An arginine on a helix, with a lysine beside it and a second arginine just beyond, marked the site on our target, transmembrane protein 256 homolog. The binder was an antibody Fv. Every structure and binding effect here came from computation, and none from measurement.

The target sequence was: MAAVASVGQSVFYKIAGVSGFFAVIAGAYGSHAPSLNKPEAVKYKEVMQTGNLYHLVHTIVLLAVPFANKPKLVGGIFVTGMTLFSGSCYVVALAQNRKLGRLAPVGGTLLMAGWLAFLL

The starting design was: VH: EVQLVQSGAEVKKPGASVKVSCKASGYTLTDYDMHWVRQAPGQGLEWIGGIERDNGLIIYRRKFQGRVTMTADTSTSTVYMELSSLRSEDTAVYYCARDKGSGFDYWGQGTLVTVSS VL: DVQVTQSPSSLSASVGDRVTITCRSSQSEILHFTVLFYSWYLHKPGKAPQLLIYENTNRASGVPDRFSGSGSGTDFTLTISSLQPEDFATYYCMQEDDYFPTFGQGTKVEIK

Predicted structure:
């Protein structure tokens, strides 16, 4: 009998699927939104693009998480880190208010910790 | 018309406290952040602290932490900055300035605080 | 804390000259995942500072076209394309990270 992945292992595939779907939408919106294409919004469009890049990259990493030695730990760190980092970037860009990004450094630190957690 | 009108000049002795007021008109006080900036004679501009519009969070520059208190009275549309344990190097013009994340667009006229022994 | 250094500290210029003032931040981008935002101010003795440029490149309302802001990363520049008599003043940049505005030390623009 072939070993079947537990329901817990498939959770990160489902999270990646949903996350990737919304990351594509966010990328399309960031490219075409009139508010982000005004000359005065150049910096906010850059922030949107950075948030989208990290969102897509770490969504792809979630597909590898089930193969980690500690998949719930690694996946939990990445999901939390992506939410705080890319979520902060999106909120800053869409509200055009730099002060809404205060949690981005915490998110970025969690993403770094997630990569290191593969070593455990 | 947006205006920020500050209280008048003050002369204080070292060790005393000063409280400078800033009355806002022409807009709703809680729609904008309020910052305090000073300029000592022969020096540049120095940010002291500010009050955020949405959550009322007050943030001070570390140098002033423990000596400065900022408050707002929305019923009178007035913001206050109190600086305690005054030293001669606190002699400066103190400005209030409003901010909605796009730079400090309106400033008070300035309040000269002189600390002399 | 962030330190912001303006260059030059002072300059002498004539009406019609092109003037360039630069700001540099000490902030480490490795540990900050946000874009740095600069504003520029004009200050004359006895008057309140006046906002010229916000969010790096945007002119404030009523500011003449001769003022422009540019730059990226940790280096930002204010340019006055043709200096006018009313432009002799001290200029400050201000950098804002997630919490703290920090002013540069100022650049005094004097008549030659």
């Amino acid at each position: 009998m072939a070993a079947v992945a537990s329901v817990g292992q498939s959770v990160f595939y489902k999270i990646a699927g949903v996350s990737g779907f919304f990351a594509v939408i966010a990328g399309a919106y960031g490219s075409h939104a009139p508010s982000l294409n005004k000359p005065e919004a150049v910096k906010y469009k850059e922030v949107m693009q950075t948030g989208n890049l990290y969102h897509l990259v770490h969504t792809i990493v979630l597909l590898a998480v089930p193969f980690a030695n500690k998949p719930k730990l690694v996946g939990g760190i990445f999901v939390t880190g992506m939410t705080l980092f890319s979520g902060s970037c999106y909120v800053v860009a869409l509200a055009q208010n730099r002060k809404l990004g205060r949690l981005a450094p915490v998110g970025g630190t969690l993403l770094m910790a997630g990569w290191l957690a593969f070593l455990l | 018309e947006v205006q920020l009108v500050q209280s008048g000049a003050e002369v204080k002795k070292p060790g005393a406290s000063v409280k400078v007021s800033c009355k806002a008109s022409g807009y709703t006080l809680t729609d904008y952040d309020m910052h305090w900036v000073r300029q000592a004679p022969g020096q540049g501009l120095e940010w002291i602290g500010g009050i955020e519009r949405d959550n009322g969070l007050i943030i001070y520059r570390r140098k002033f932490q423990g000596r400065v208190t900022m408050t707002a009275d929305t019923s009178t549309s007035t913001v206050y900055m109190e600086l305690s344990s005054l030293r001669s190097e606190d002699t400066a013009v103190y400005y209030c300035a409003r901010d909605k994340g796009s730079g400090f667009d309106y400033w008070g006229q300035g309040t000269l605080v002189t600390v002399s022994s | 804390d962030v330190q912001v250094t303006q260059s030059p500290s002072s300059l002498s210029a004539s009406v019609g000259d092109r003037v360039t003032i630069t700001c540099r931040s000490s902030q480490s981008e490795i540990l900050h995942f946000t874009v740095l935002f600069y504003s520029w101010y004009l200050h004359k003795p006895g008057k309140a500072p006046q906002l010229l440029i916000y969010e790096n490149t945007n002119r404030a309302s009523g500011v003449p076209d001769r003022f422009s802001g540019s730059g990226s990363g940790t280096d930002f520049t204010l340019t006055i394309s043709s200096l006018q008599p009313e432009d002799f003043a001290t200029y400050y940049c201000m950098q804002e990270d997630d919490y703290f505005p920090t002013f540069g030390q100022g650049t005094k623009v004097e008549i030659k």

Numbering ran sequentially along each chain. The start, which had no reliable pose on the target, was our first incumbent, the design to beat.

With light-chain asparagine 58 to valine and glutamate 96 to aspartate, the modelled complex seemed more loosely bound. Neither design could be placed confidently, so contacts offered no explanation.

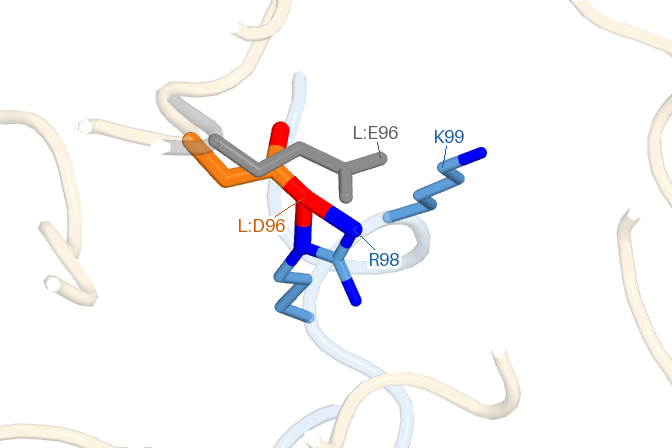
Light-chain glutamate 96 (gray) to aspartate (orange), with target Arg98 and Lys99 (blue). Throughout, dashed lines are the polar contacts of just the one model drawn; the description keeps to bonds found in a majority of the models.

When light-chain tyrosine 99 to glutamate was introduced, predicted binding stayed about the same. The added charge in CDR-L3 left the pose unresolved, and the incumbent stood.

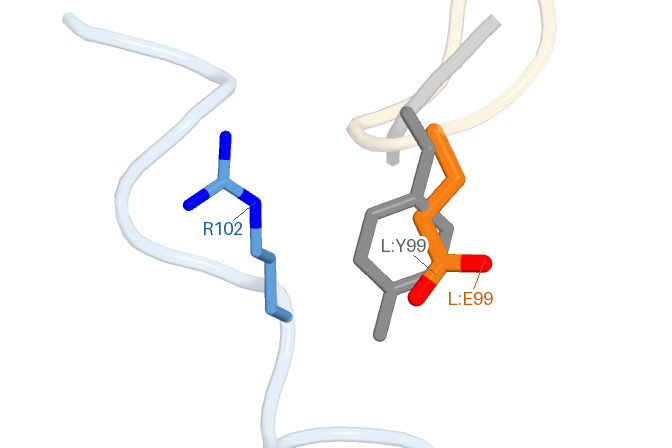
Light-chain tyrosine 99 to glutamate, with target Arg102.

Light-chain tyrosine 99 to aspartate was predicted to be roughly neutral for binding. The shorter acid settled the pose no better and was also set aside.

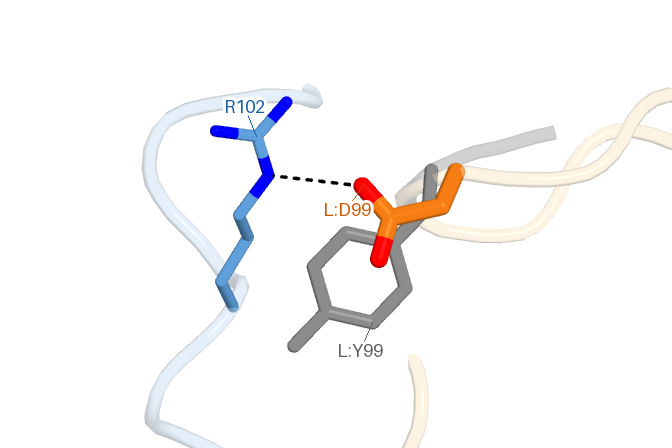
Light-chain tyrosine 99 to aspartate, with target Arg102.

Next it was light-chain glutamate 55 to tryptophan: computed binding worsened. A bulky ring replaced an acid in CDR-L2, but no dependable pose showed why that mattered.

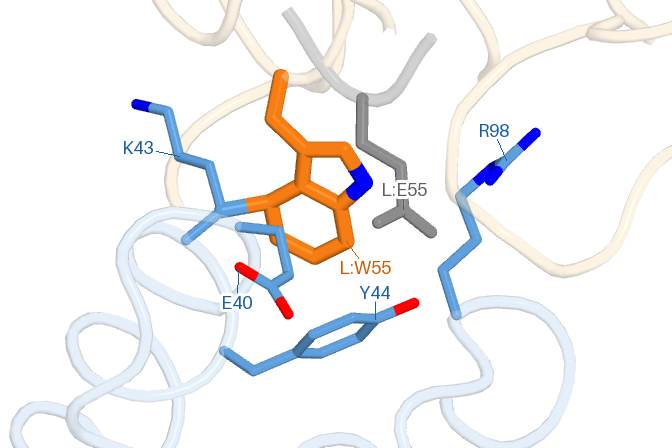
Light-chain glutamate 55 to tryptophan, with target Glu40, Lys43 and Tyr44.

The modelled interaction with the light-chain phenylalanine 37 to arginine mutant suffered. CDR-L1 traded a ring for a positive charge, with contacts still uncertain, and the start remained the incumbent.

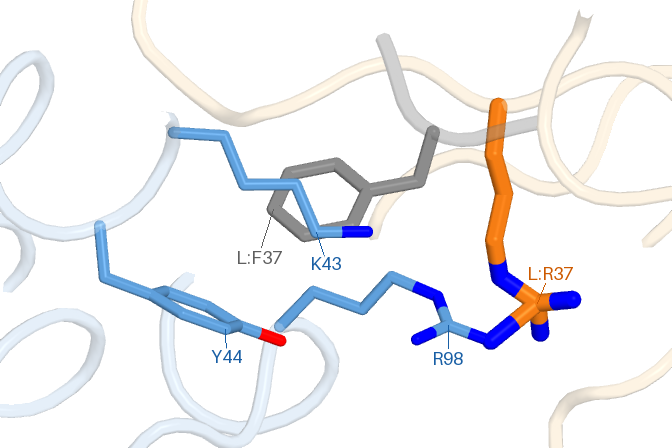
Light-chain phenylalanine 37 to arginine, with target Lys43, Tyr44 and Arg98.

With light-chain valine 35 to phenylalanine and leucine 36 to tyrosine, the predicted complex seemed more tightly bound, and this mutant became the incumbent. Now we had a credible pose. In CDR-L1, Phe35 nestled against target Val47, Cys89, Val92, Gly101 and Ala104, while Tyr36 only grazed target Lys43. A ring covering that nonpolar patch was a plausible cause, though the mutations arrived together.

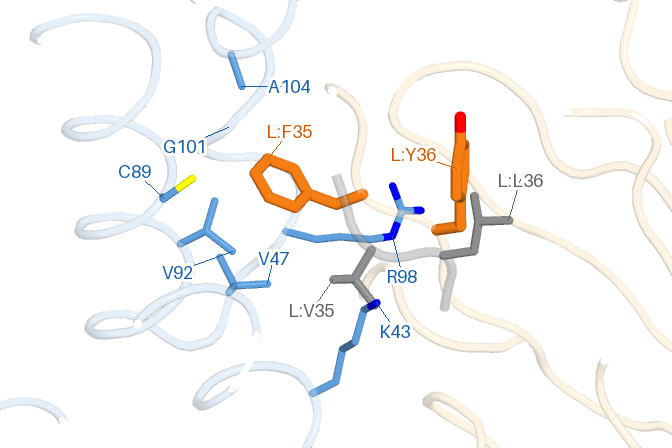
Light-chain valine 35 to phenylalanine and leucine 36 to tyrosine, with target Lys43, Val47, Cys89 and Val92.

When light-chain phenylalanine 35 to serine and phenylalanine 37 to leucine were introduced, predicted binding weakened sharply. Phe35 had covered the nonpolar patch, and Phe37 had rested on target Lys43, Tyr44 and Arg98. With both rings gone, the pose became uncertain, and the cost could not be divided between them.

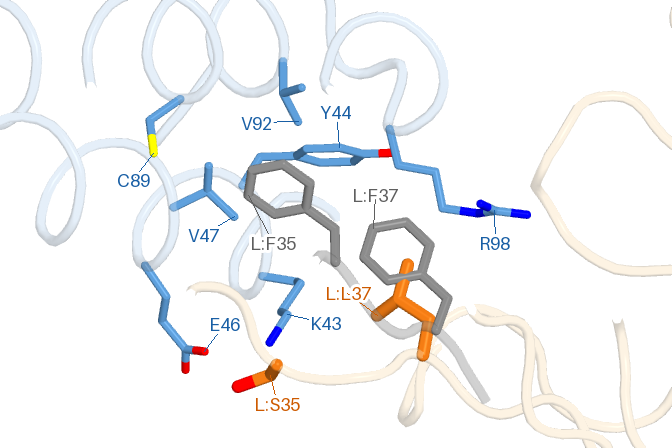
Light-chain phenylalanine 35 to serine and phenylalanine 37 to leucine, laid onto the earlier pose, with target Lys43, Tyr44, Val47 and Arg98.

Light-chain phenylalanine 35 to proline was predicted to be detrimental to binding. This mutation alone unsettled the pose, presumably because proline could not span the patch as phenylalanine had.

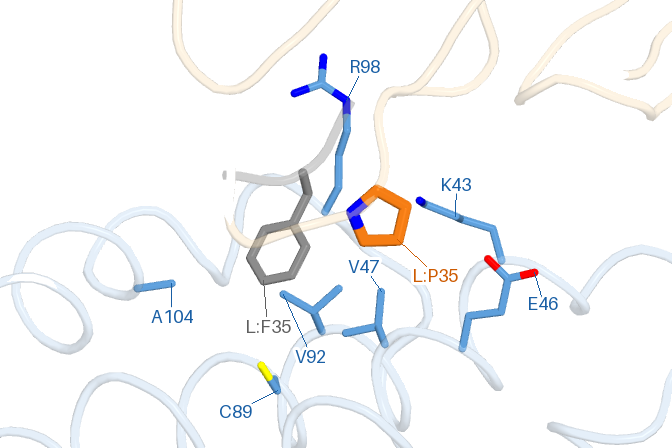
Light-chain phenylalanine 35 to proline, laid onto the earlier pose, with target Val47, Cys89 and Val92.

Then came heavy-chain aspartate 99 to glutamate: computed binding improved. In CDR-H3, the aspartate had made no lasting target contact, whereas glutamate formed a salt bridge with target Arg98. One extra methylene apparently brought the same charge within reach. Light-chain Tyr36 also gained a backbone hydrogen bond to target Lys43, while light-chain Phe35 lost touch with target Gly101. This mutant took over.

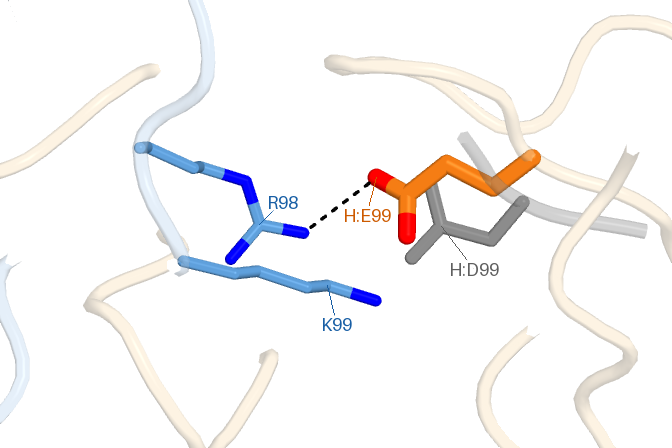
Heavy-chain aspartate 99 to glutamate, with target Arg98 and Lys99.

The predicted interaction with the heavy-chain glutamate 99 to tryptophan mutant suffered badly. The acid that had paired with target Arg98 was gone, and no trustworthy pose remained. The position seemed to need charge as well as reach.

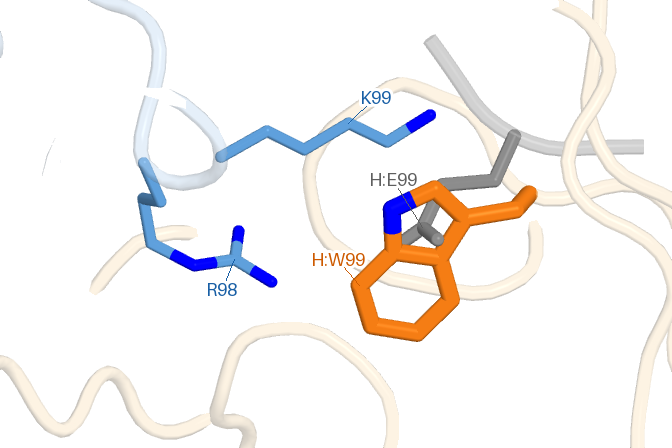
Heavy-chain glutamate 99 to tryptophan, with target Arg98 and Lys99.

With heavy-chain glutamate 52 to tyrosine and light-chain glutamate 55 to isoleucine, the modelled complex seemed far more loosely bound. The first, in CDR-H2, exchanged a salt bridge with target Arg102 for packing against Lys99. The second gave up hydrogen bonding and packing with target Tyr44 and leaned on Lys43 instead. Bonds from the binder's backbone to target Lys43, Arg98 and Arg102 also vanished. Packing appeared a poor substitute for this polar network, though neither mutation was tested alone.

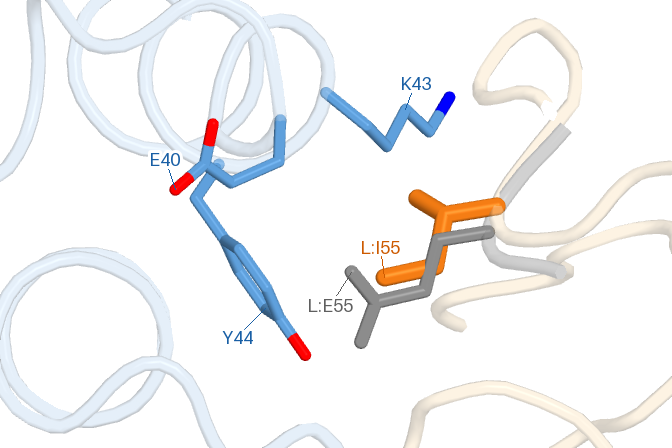
Light-chain glutamate 55 to isoleucine, with target Glu40, Lys43 and Tyr44.

When light-chain aspartate 98 to glycine was introduced, predicted binding improved, giving a new incumbent. Glycine kept the hydrogen bond from its own backbone to target Arg102, but lost the aspartate's packing there and its bond to that arginine's backbone. Those losses did not explain the gain; perhaps a smaller residue fitted more comfortably.

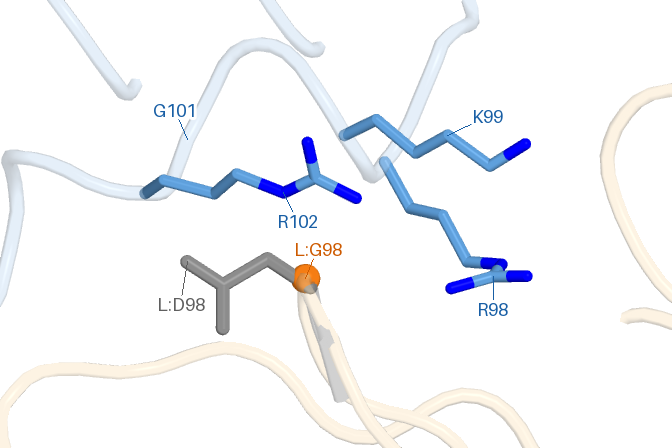
Light-chain aspartate 98 to glycine, with target Gly101 and Arg102.

Light-chain tyrosine 36 to leucine, glycine 98 to serine and tyrosine 99 to threonine were together predicted to be beneficial for binding. Leu36 retained the backbone bond to target Lys43. Ser98 kept its backbone bond to target Arg102, added hydrogen bonds to the backbone of target Arg98 and Gly101, and lay against Gly101 and Arg102. Thr99 hydrogen-bonded to target Arg102, where tyrosine had only packed. Small hydroxyl side chains seemed suited to this polar stretch, although no single mutation could claim the credit. All three were carried forward.

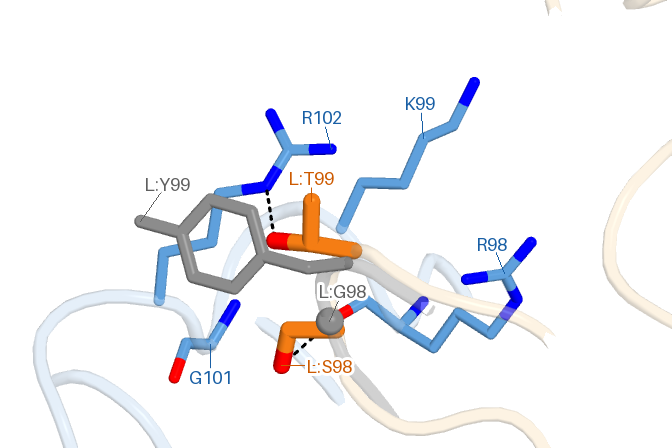
Light-chain glycine 98 to serine and tyrosine 99 to threonine, with target Arg98, Gly101 and Arg102.

Next it was light-chain serine 98 to tyrosine: computed binding worsened. The ring lay against target Gly101, Arg102 and Pro105, but the position's hydrogen bonds disappeared, suggesting that bulk displaced the loop. Relief of a like-charge encounter between heavy-chain Arg53 and target Lys99 did not compensate.

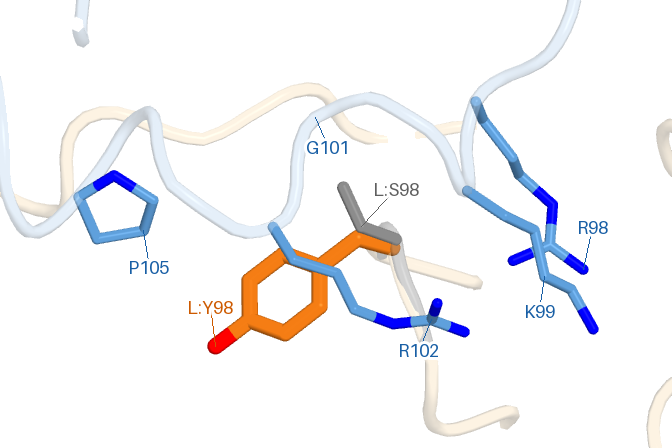
Light-chain serine 98 to tyrosine, with target Gly101, Arg102 and Pro105.

The modelled interaction with the mutant carrying light-chain phenylalanine 35 to proline and asparagine 56 to aspartate suffered. Of the target's nonpolar patch, proline reached only Val47. Asp56 formed a salt bridge with target Lys43, which asparagine had merely brushed, but sat near the like charge of target Glu46. Meanwhile, light-chain Glu29 lost its own bridge to that lysine, and light-chain Leu31 gained contact with target Met112. Given proline's earlier showing, the missing ring probably contributed.

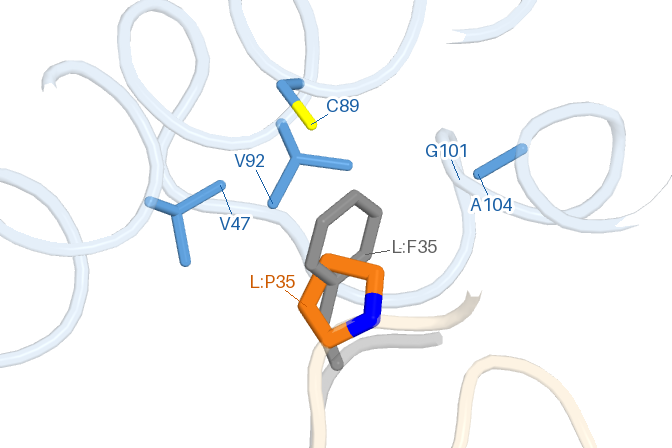
Light-chain phenylalanine 35 to proline, with target Val47, Cys89, Val92 and Ala104.

With light-chain serine 98 to proline, the predicted complex seemed about as tightly bound, and the incumbent stayed. Proline preserved the packing against target Gly101 and Arg102 and the backbone bond to Arg102, suggesting that serine's side-chain hydrogen bonds were dispensable.

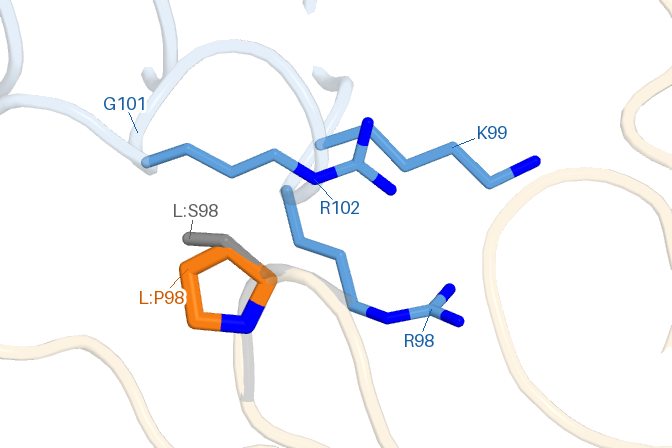
Light-chain serine 98 to proline, with target Arg98, Gly101 and Arg102.

When light-chain aspartate 97 to tyrosine was introduced, predicted binding weakened. Its backbone bond to target Arg98 survived, so the harm looked indirect. Neighbouring light-chain Ser98 lost its bond to target Arg98 and its packing against Gly101, and heavy-chain Glu52 no longer rested on target Lys99.

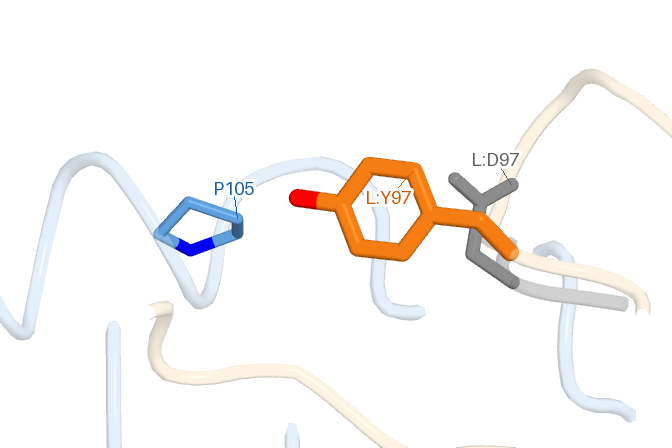
Light-chain aspartate 97 to tyrosine, with target Pro105.

The best design therefore differed from the start by heavy-chain Glu99 and light-chain Phe35, Ser98 and Thr99, with light-chain position 36 back at leucine. It had a confidently modelled interface and was predicted to bind far better than the start.

Its sequence was: VH: EVQLVQSGAEVKKPGASVKVSCKASGYTLTDYDMHWVRQAPGQGLEWIGGIERDNGLIIYRRKFQGRVTMTADTSTSTVYMELSSLRSEDTAVYYCAREKGSGFDYWGQGTLVTVSS VL: DVQVTQSPSSLSASVGDRVTITCRSSQSEILHFTFLFYSWYLHKPGKAPQLLIYENTNRASGVPDRFSGSGSGTDFTLTISSLQPEDFATYYCMQEDSTFPTFGQGTKVEIK

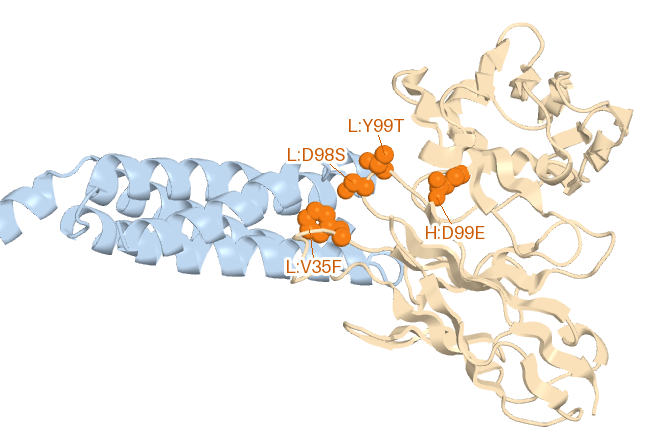
The whole final complex, with the target pale blue, the binder pale orange and side chains differing from the start as orange spheres.

So what did this target want? The predictions favored aromatic rings in CDR-L1: light-chain Phe35 on the nonpolar patch and Phe37 against target Lys43, Tyr44 and Arg98. Light-chain Phe33, never varied, covered target Phe85, Gly108 and Met112.

They also favored acids that could reach the basic cluster. Heavy-chain Glu99 and light-chain Glu96 paired with target Arg98, heavy-chain Asp33 with target Lys99, and heavy-chain Glu52 with target Arg102. On the light chain, they preferred Glu55 bonding to target Tyr44, aspartate at 97, and a compact residue such as serine or proline at 98, while position 99 accommodated a hydrogen-bonding threonine.

The things to avoid, by these predictions, were stripping the rings from CDR-L1, putting bulk at light-chain 97 or 98, and trading well-placed acids for large uncharged side chains.